# Substitutions in a minibinder against an Enterococcaceae acetyltransferase

The target is an acetyltransferase from Enterococcaceae.

Target sequence: MIELIEATIEEQEKITEIMTASFNYDTAFYFGKDATDGPEGYSDGSLATKILTDSTSQTWLISYQGEIAGFLTIDSQKWEVQYFCLFPLFINQGLGTKTWKKIEEHFGHRPWFLETPAYSTRNHAFYEKLDFAKVGEKEYPNGSKSFLYEKIRR

Starting minibinder: GRSSYRFAEVARELARELEPEVDPRDAELLAPIFVDQYTEASSPEEFAARVRALFAPPDSKFRRAFPSVSDELLERLIRRALPVLERLYR

Structure prediction before any mutation:
């Protein structure tokens, strides 16, 4: 039921729509219904433009039963999961796990790593269930904090 | 601040500048790309080089997305874009 569709340059607006909805939903869940926040440029088109323009990033749309449910971006030079976003309507349906399995099928074993907000306990549980392990933390000048995760090789 | 909010405004203004040269869809898609490359560049010469590099590979995803943009047209688009970007950012 899940299909991964390689995103084209033409998907700038769709990616912006998905990441805006996903980050705002996550922020509101942890900080209150009117709270919004996300990475620099997540809601104005600049981040989507950057990831679609970057030569080392690969982005897929996640299609579920013919509807676009989300997107995933990786850096295949660093093996970094850069963005993994679902529209709020599609969360908690196992789509994240199914999508990740298809990515591993496509790329095989890699030293995957990622960064996720320290406050997002749902993301921590999700990646830990997929055999990622927390390997560090990162603090930003604005006081926000992220956890660093790696998937064990082999 | 002012810079991240301005991306959409700058891209819209740039798209209007490019419209005489390309159809509106291409202008709307190219403008954000040009803005992104300009903000990453340290000079007008670097901006132009970065944009050319996106189209340089024969199998470039940019060539595929913008098949009507020849090398000659790309140079005109770069030349039209620079004064707008310099006015709006620097």
């Amino acid at each position: 039921m899940i299909e991964l569709i390689e995103a084209t340059i033409e998907e700038q607006e769709k990616i912006t729509e998905i990441m805006t909805a996903s980050f705002n939903y996550d922020t509101a869940f942890y900080f209150g219904k009117d709270a919004t926040d996300g990475p620099e440029g997540y809601s104005d088109g600049s981040l989507a433009t950057k990831i679609l323009t970057d030569s080392t990033s690969q982005t897929w749309l996640i299609s579920y039963q013919g509807e676009i449910a989300g997107f995933l971006t990786i850096d295949s030079q660093k093996w970094e999961v850069q963005y993994f976003c679902l529209f709020p309507l599609f969360i908690n349906q196992g789509l994240g796990t199914k999508t990740w399995k298809k990515i591993e099928e496509h790329f095989g074993h890699r030293p995957w790593f990622l960064e996720t907000p320290a406050y997002s306990t749902r993301n921590h549980a999700f990646y830990e269930k997929l055999d990622f392990a927390k390997v560090g933390e990162k603090e930003y000048p604005n006081g926000s904090k992220s956890f660093l995760y790696e998937k064990i090789r082999r | 601040g002012r810079s991240s909010y301005r991306f959409a405004e700058v891209a819209r203004e740039l798209a209007r500048e490019l419209e005489p040269e390309v159809d509106p869809r291409d202008a709307e898609l190219l403008a954000p790309i040009f803005v992104d490359q300009y903000t990453e560049a340290s000079s007008p010469e670097e901006f132009a080089a970065r944009v050319r590099a996106l189209f340089a590979p024969p199998d470039s995803k940019f060539r595929r997305a913008f098949p009507s943009v020849s090398d000659e047209l790309l140079e005109r688009l770069i030349r039209r874009a620079l004064p707008v970007l310099e006015r709006l950012y620097r």

All structures and binding outcomes here come from computation, and none has been measured.

## 1. Positions 8 and 36

The first mutant changes binder Ala8 to Pro and Asp36 to Tyr. Ala8, in helix 1, grazes target Asp44, while Asp36, in helix 2, lies against target Thr49 and Lys50 and forms a salt bridge with the lysine.

It is predicted to bind more tightly, and both substitutions are kept. Pro8 packs on Asp44, Tyr36 covers Thr49 and Lys50, and binder Ile33 reaches target Thr53. Added packing may outweigh the loss of the Lys50 salt bridges from binder positions 36 and 40, and of binder Leu54's contact with Thr53.

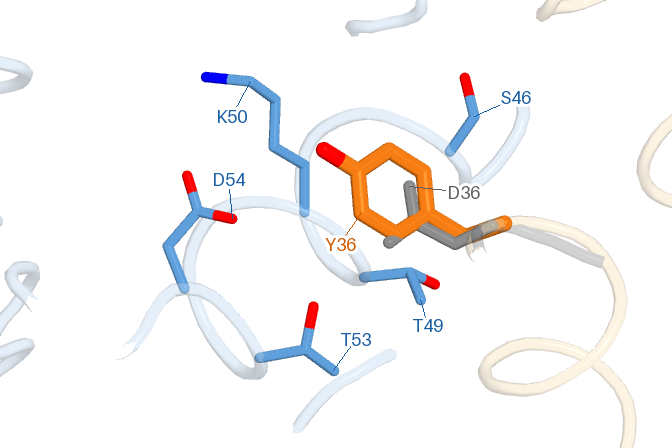
Asp36 to Tyr near target Thr49 and Lys50, with the old side chain gray, the new one orange and target residues blue. In every panel, a dashed line is a polar contact in that particular model; the discussion ignores those that don't recur across predictions.

## 2. Positions 1, 32 and 65

Binder Gly1 changes to His, Pro32 to Gln and Ala65 to Leu. Gly1 has no lasting contact, Pro32 now rests on target Gln12, and Ala65, in helix 4, meets target Ile9.

Binding is predicted to be much weaker than for the best design so far, and no reliable complex emerges. Leucine might crowd Ile9, but the three effects cannot be separated.

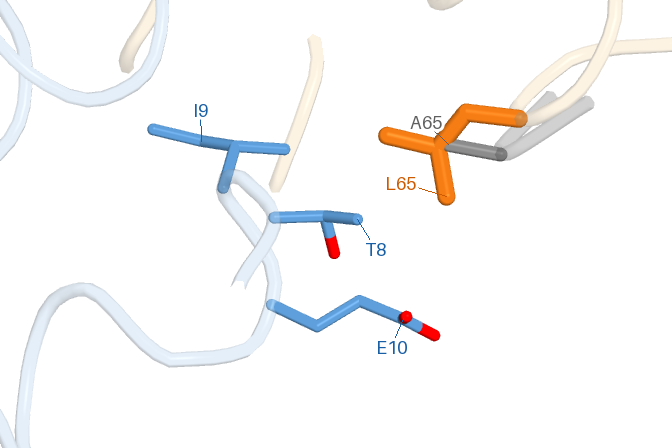
Ala65 to Leu beside target Thr8, Ile9 and Glu10.

## 3. Positions 1, 33 and 36

This mutant takes binder Gly1 to His, Ile33 to Gln and Tyr36 to Gln. Gly1 is free of steady contacts, whereas Ile33 touches target Thr53, and Tyr36 target Thr49 and Lys50.

It is expected to be a far weaker binder, and its placement is uncertain. Two polar amides may cover this target helix poorly.

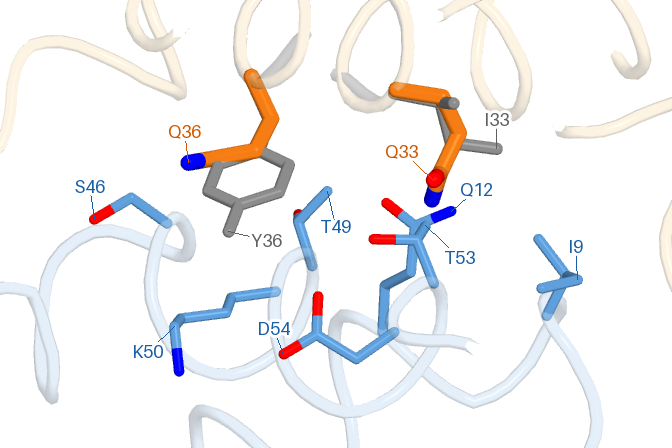
Ile33 to Gln and Tyr36 to Gln, overlaid on the earlier pose near target Thr49, Lys50 and Thr53.

## 4. Positions 1 and 29

The substitutions are Gly1 to Ala, at the binder's unengaged tip, and Leu29 to Tyr, in helix 2. Leu29 packs against target Glu10 and makes a backbone hydrogen bond with target Gln12.

Predicted binding falls sharply, leaving no trustworthy pose. Tyrosine may not fit the space leucine occupies.

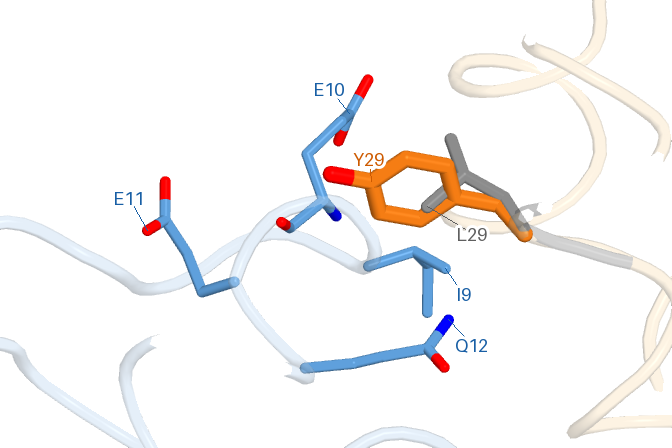
Leu29 to Tyr, superimposed on the earlier pose beside target Ile9, Glu10 and Gln12.

## 5. Positions 3 and 36

Binder Ser3 changes to Arg and Tyr36 to Glu. The loop residue Ser3 has no regular partner, and Tyr36 lies on target Thr49 and Lys50.

The mutant is predicted to bind much more weakly and cannot be placed with confidence. Glutamate could in principle pair with Lys50, but that may not replace the ring's packing. Arg3 may also contribute.

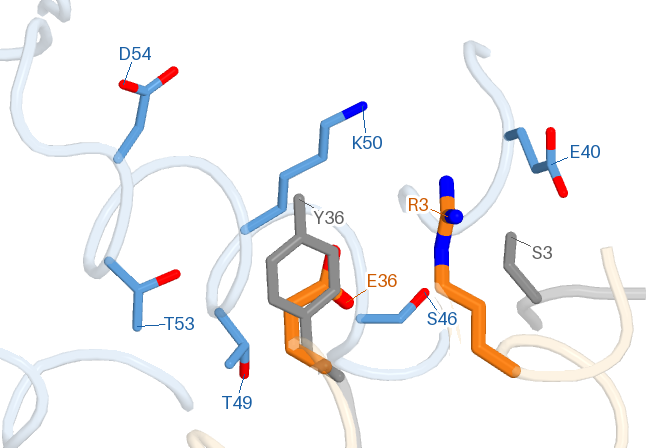
Tyr36 to Glu and Ser3 to Arg, with target Glu40, Thr49 and Lys50.

## 6. Positions 36, 62 and 65

Here binder Tyr36 changes to His, Phe62 to Gln and Ala65 to Val. Tyr36 contacts target Thr49 and Lys50. In helix 4, Phe62 touches target Ile9 and Thr53, and Ala65 touches Ile9.

A far weaker binder is expected, without a dependable pose. Histidine's smaller, more polar ring may cover less, though any of the substitutions could be responsible.

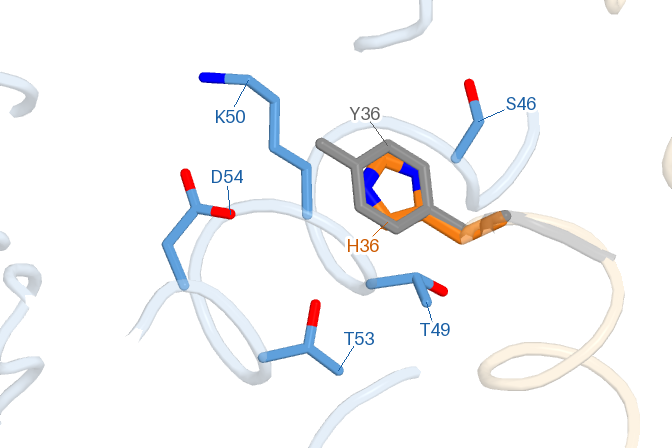
Tyr36 to His, overlaid on the earlier pose near target Thr49 and Lys50.

## 7. Positions 4 and 65

This mutant changes binder Ser4 to Thr and Ala65 to Thr. Ser4, in the opening loop, brushes target Glu40, Asp44 and Ser46, while Ala65 sits against target Ile9.

It is predicted to bind more tightly and becomes the best design so far. Thr4 packs on Ser46, perhaps through its added methyl group, and Thr65 on target Glu10. Binder Ile33 gains Ile9, while binder Lys61 leaves it. Binder Arg25 stops packing on Glu10 but keeps their salt bridge, and Leu29 loses its hydrogen bond. Neither threonine can be credited alone.

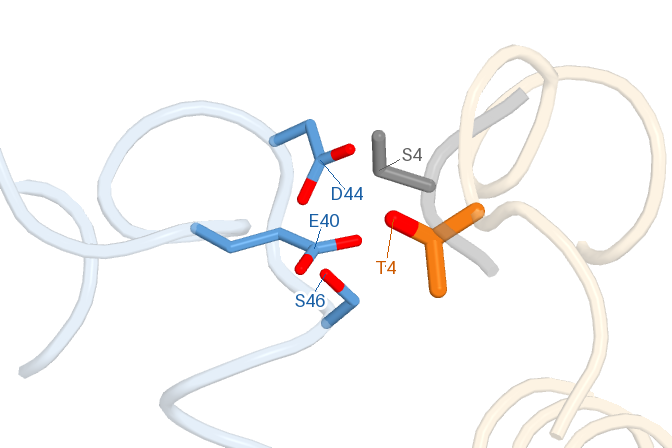
Ser4 to Thr near target Glu40, Asp44 and Ser46.

## 8. Positions 29 and 42

Binder Leu29 changes to His and Ser42 to Asp. Leu29 now spans target Ile9 and Glu10, and the loop residue Ser42 holds no steady contact.

The mutant is expected to be a weaker binder. His29 keeps only Glu10, Asp42 finds no partner, and binder Glu28 approaches target Glu13. Lost nonpolar contact and repulsion between the glutamates are plausible costs.

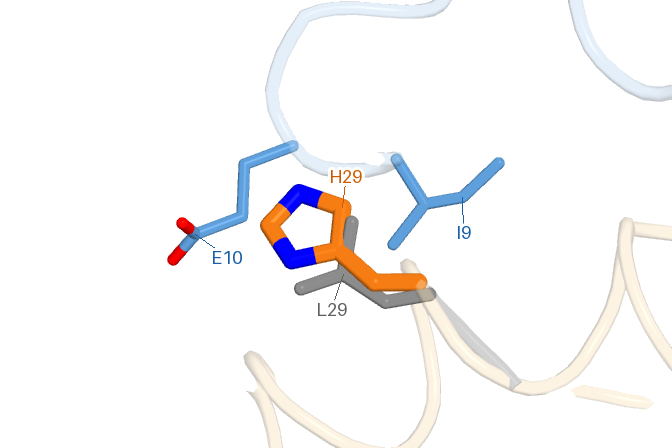
Leu29 to His beside target Ile9 and Glu10.

## 9. Positions 29 and 71

Binder Leu29 to His is paired with Asp71 to Pro. Leu29 rests on target Ile9 and Glu10, while Asp71, in helix 5, is outside the interface.

Weaker binding is predicted. Pro71 stays unengaged, His29 again misses Ile9, and binder Glu28 again nears target Glu13. The repetition points to the shared histidine.

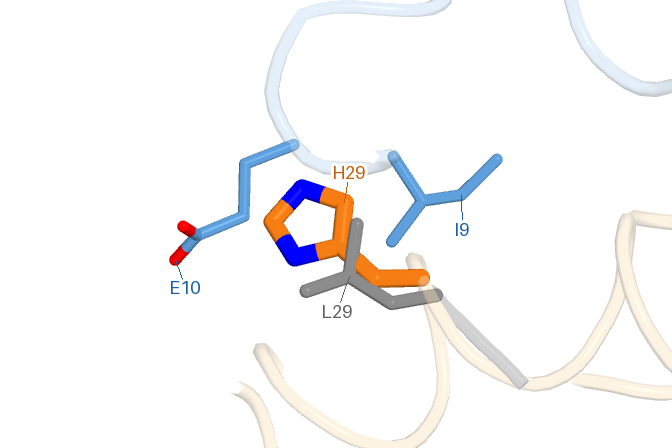
Leu29 to His with target Ile9 and Glu10.

## 10. Positions 12, 32 and 62

The binder's Arg12 changes to Glu, Pro32 to Leu and Phe62 to Gln. Arg12, in helix 1, has no stable contact. Pro32 by now only skims target Gln12 and Thr49, and Phe62 packs on target Thr53.

This mutant is expected to be a stronger binder, and all three substitutions carry forward. Leu32 packs on target Ile9 and Gln12, Gln62 grazes target Leu52 and Thr53, and Glu12 remains unengaged. Binder Arg25 trades its salt bridge for a hydrogen bond to target Glu10's backbone, and binder Lys61 bonds to target Ser57's backbone. Leucine's longer nonpolar reach is a likely contributor, though its effect is not isolated.

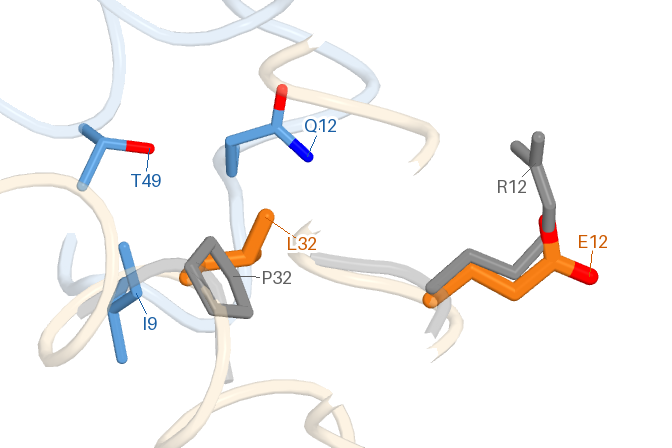
Pro32 to Leu and Arg12 to Glu, with target Ile9, Gln12 and Thr49.

## 11. Positions 28, 29 and 39

In binder helix 2, Glu28 changes to Lys, Leu29 to His and Thr39 to Ile. Only Leu29 has steady contacts, with target Ile9 and Glu10.

The mutant is predicted to bind more weakly than the best design so far. Lys28 forms a salt bridge with target Glu13, His29 keeps both contacts, and Ile39 makes none. Binder Arg25 swaps its backbone bond for the Glu10 salt bridge, while binder Tyr36 and Leu54 reach target Ser46 and Thr53, respectively. These gains apparently cannot offset replacing leucine with a more polar residue.

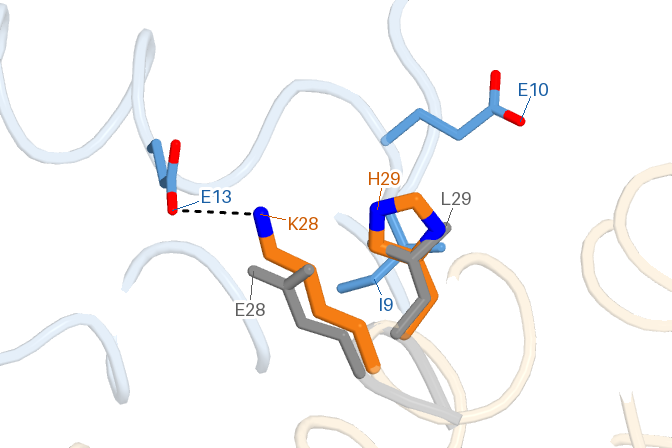
Leu29 to His and Glu28 to Lys near target Ile9, Glu10 and Glu13.

## 12. Positions 28 and 29

Binder Glu28 to Lys and Leu29 to His now appear alone. Glu28 lacks a steady partner, and Leu29 covers target Ile9 and Glu10.

Much weaker binding is predicted. Lys28, His29 and Arg25 behave as in the previous mutant, but the extra packing by Tyr36 and Leu54 is absent. Ile39 therefore seems to have softened the loss indirectly.

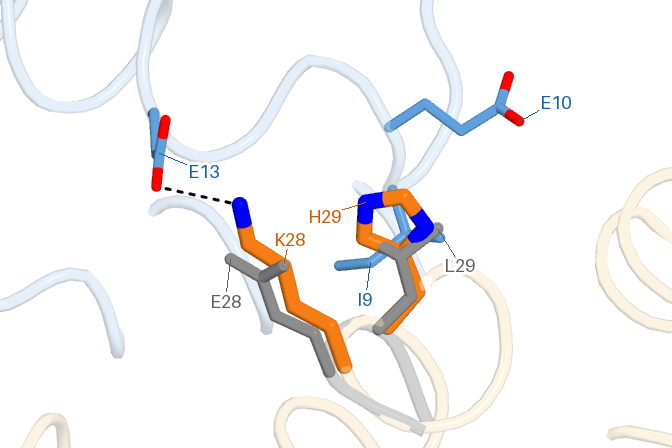
Leu29 to His and Glu28 to Lys with target Ile9, Glu10 and Glu13.

## 13. Positions 29 and 57

This mutant combines binder Leu29 to His with Pro57 to Ser. Leu29 lies against target Ile9 and Glu10, and Pro57 is an unengaged loop residue.

It is expected to be a much weaker binder. His29 retains both neighbours, Ser57 gains none, and binder Leu54 reaches target Thr53. Binder Arg25 loses its bond to Glu10's backbone, which may matter, as may a more flexible loop.

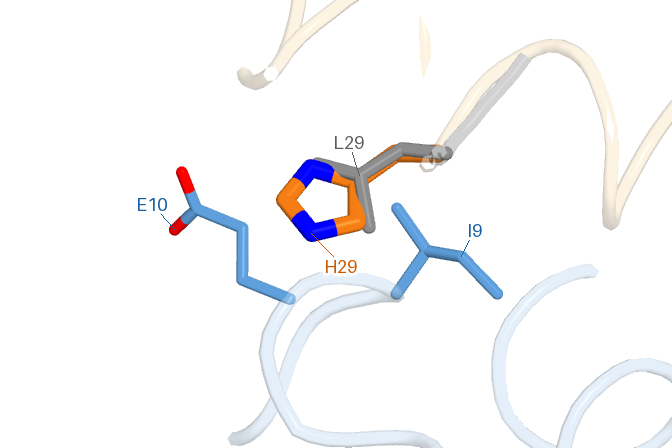
Leu29 to His next to target Ile9 and Glu10.

## 14. Positions 8 and 29

Binder Pro8 changes to Ala and Leu29 to Asn. Pro8 packs on target Asp44, and Leu29 on target Ile9 and Glu10.

The prediction is for far weaker binding. Ala8 scarcely reaches Asp44, and binder Arg25 loses its backbone bond. Asn29 keeps both contacts, suggesting that a polar group can touch this patch without suiting it.

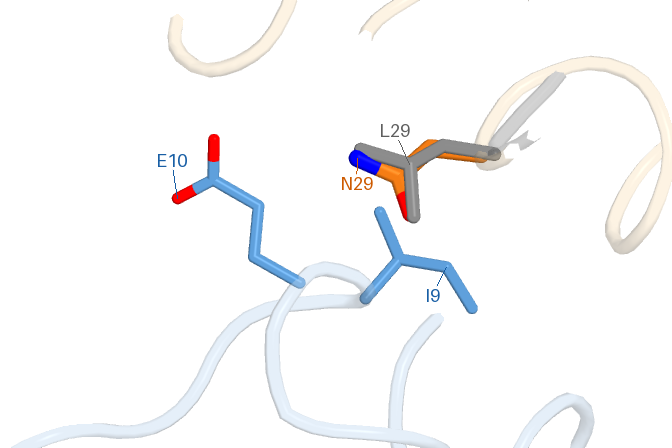
Leu29 to Asn beside target Ile9 and Glu10.

## 15. Positions 7 and 29

The substitutions are binder Phe7 to Tyr and Leu29 to Lys. Phe7, in helix 1, lies across target Asp44, Gly45, Ser46 and Thr49, while Leu29 meets target Ile9 and Glu10.

The mutant is predicted to bind far more weakly, with no credible pose. An added hydroxyl at position 7 or a charge beside Ile9 may be hard to bury.

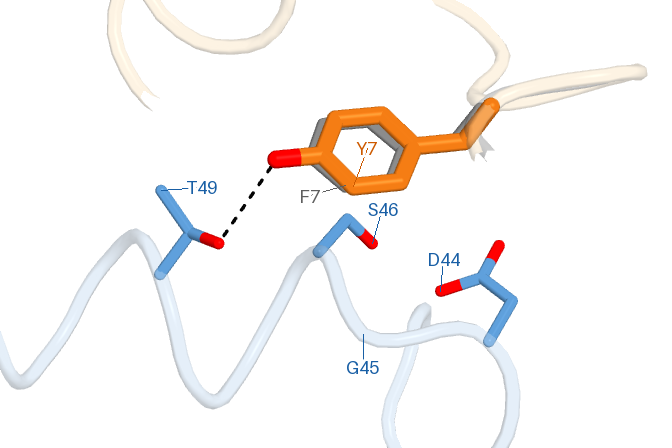
Phe7 to Tyr near target Asp44, Gly45, Ser46 and Thr49.

## 16. Positions 3, 7 and 32

Binder Ser3 changes to Gly, Phe7 to Leu and Leu32 to Ala. Ser3 has no steady partner, Phe7 covers target Asp44 to Ser46 and Thr49, and Leu32 touches target Ile9 and Gln12.

A much weaker binder is expected, and its position is unresolved. Smaller side chains probably leave both patches underfilled.

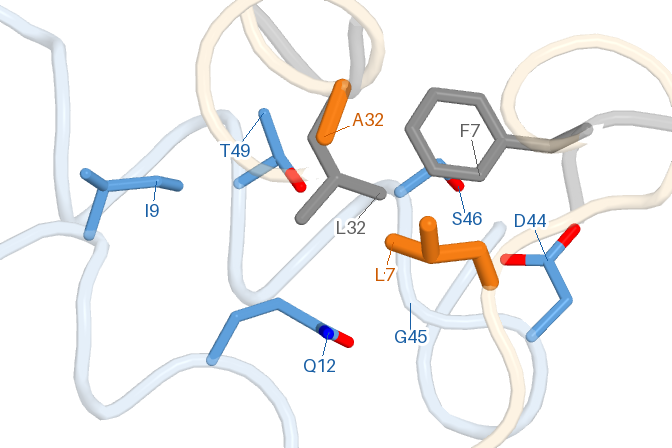
Phe7 to Leu and Leu32 to Ala, overlaid on the earlier pose near target Ile9, Gln12, Gly45 and Thr49.

## 17. Positions 32 and 64

This mutant takes binder Leu32 to Pro and Arg64 to Tyr. Leu32 packs on target Ile9 and Gln12, and Arg64, in helix 4, brushes target Glu6.

It is predicted to bind much more weakly, and no convincing complex forms. Losing leucine's packing may contribute, but earlier designs tolerated proline here, so Tyr64 or the changed surroundings may matter too.

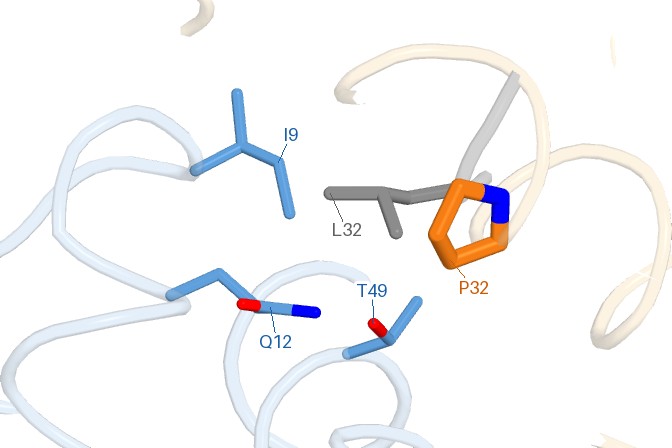
Leu32 to Pro near target Ile9, Gln12 and Thr49.

## The resulting design and the target's preferences

The best design overall is mutant 10, which accumulates the substitutions of mutants 1, 7 and 10. It is predicted to bind far more tightly than the start, with a confidently modelled interface.

Final sequence: GRSTYRFPEVAEELARELEPEVDPRDAELLALIFVYQYTEASSPEEFAARVRALFAPPDSKQRRTFPSVSDELLERLIRRALPVLERLYR

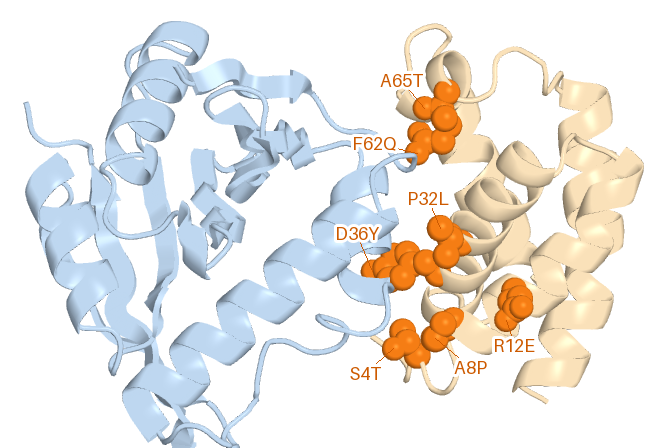
The final complex, with the target pale blue, the binder pale orange and side chains differing from the start as orange spheres.

The predictions favor packing over two target regions. Around target Ile9, Glu10 and Gln12, they favor nonpolar side chains: binder Leu29, Leu32, Ile33 and Phe66. Along target Asp44 to Lys50, they favor the aromatic rings of binder Phe7 and Tyr36, with compact Thr4 and Pro8 alongside. Binder Arg25 and Lys61 add hydrogen bonds to the target backbone, Arg25 at Glu10 and Lys61 at Asp54 and Ser57.

The predictions disfavor polar, charged or aromatic replacements for binder Leu29, shrinking Leu32, and replacing Phe7 or Tyr36. Salt bridges to target Lys50 or Glu13 do not appear to compensate for poorer packing. Because every mutant carries several substitutions, these preferences remain inferences, best supported at position 29.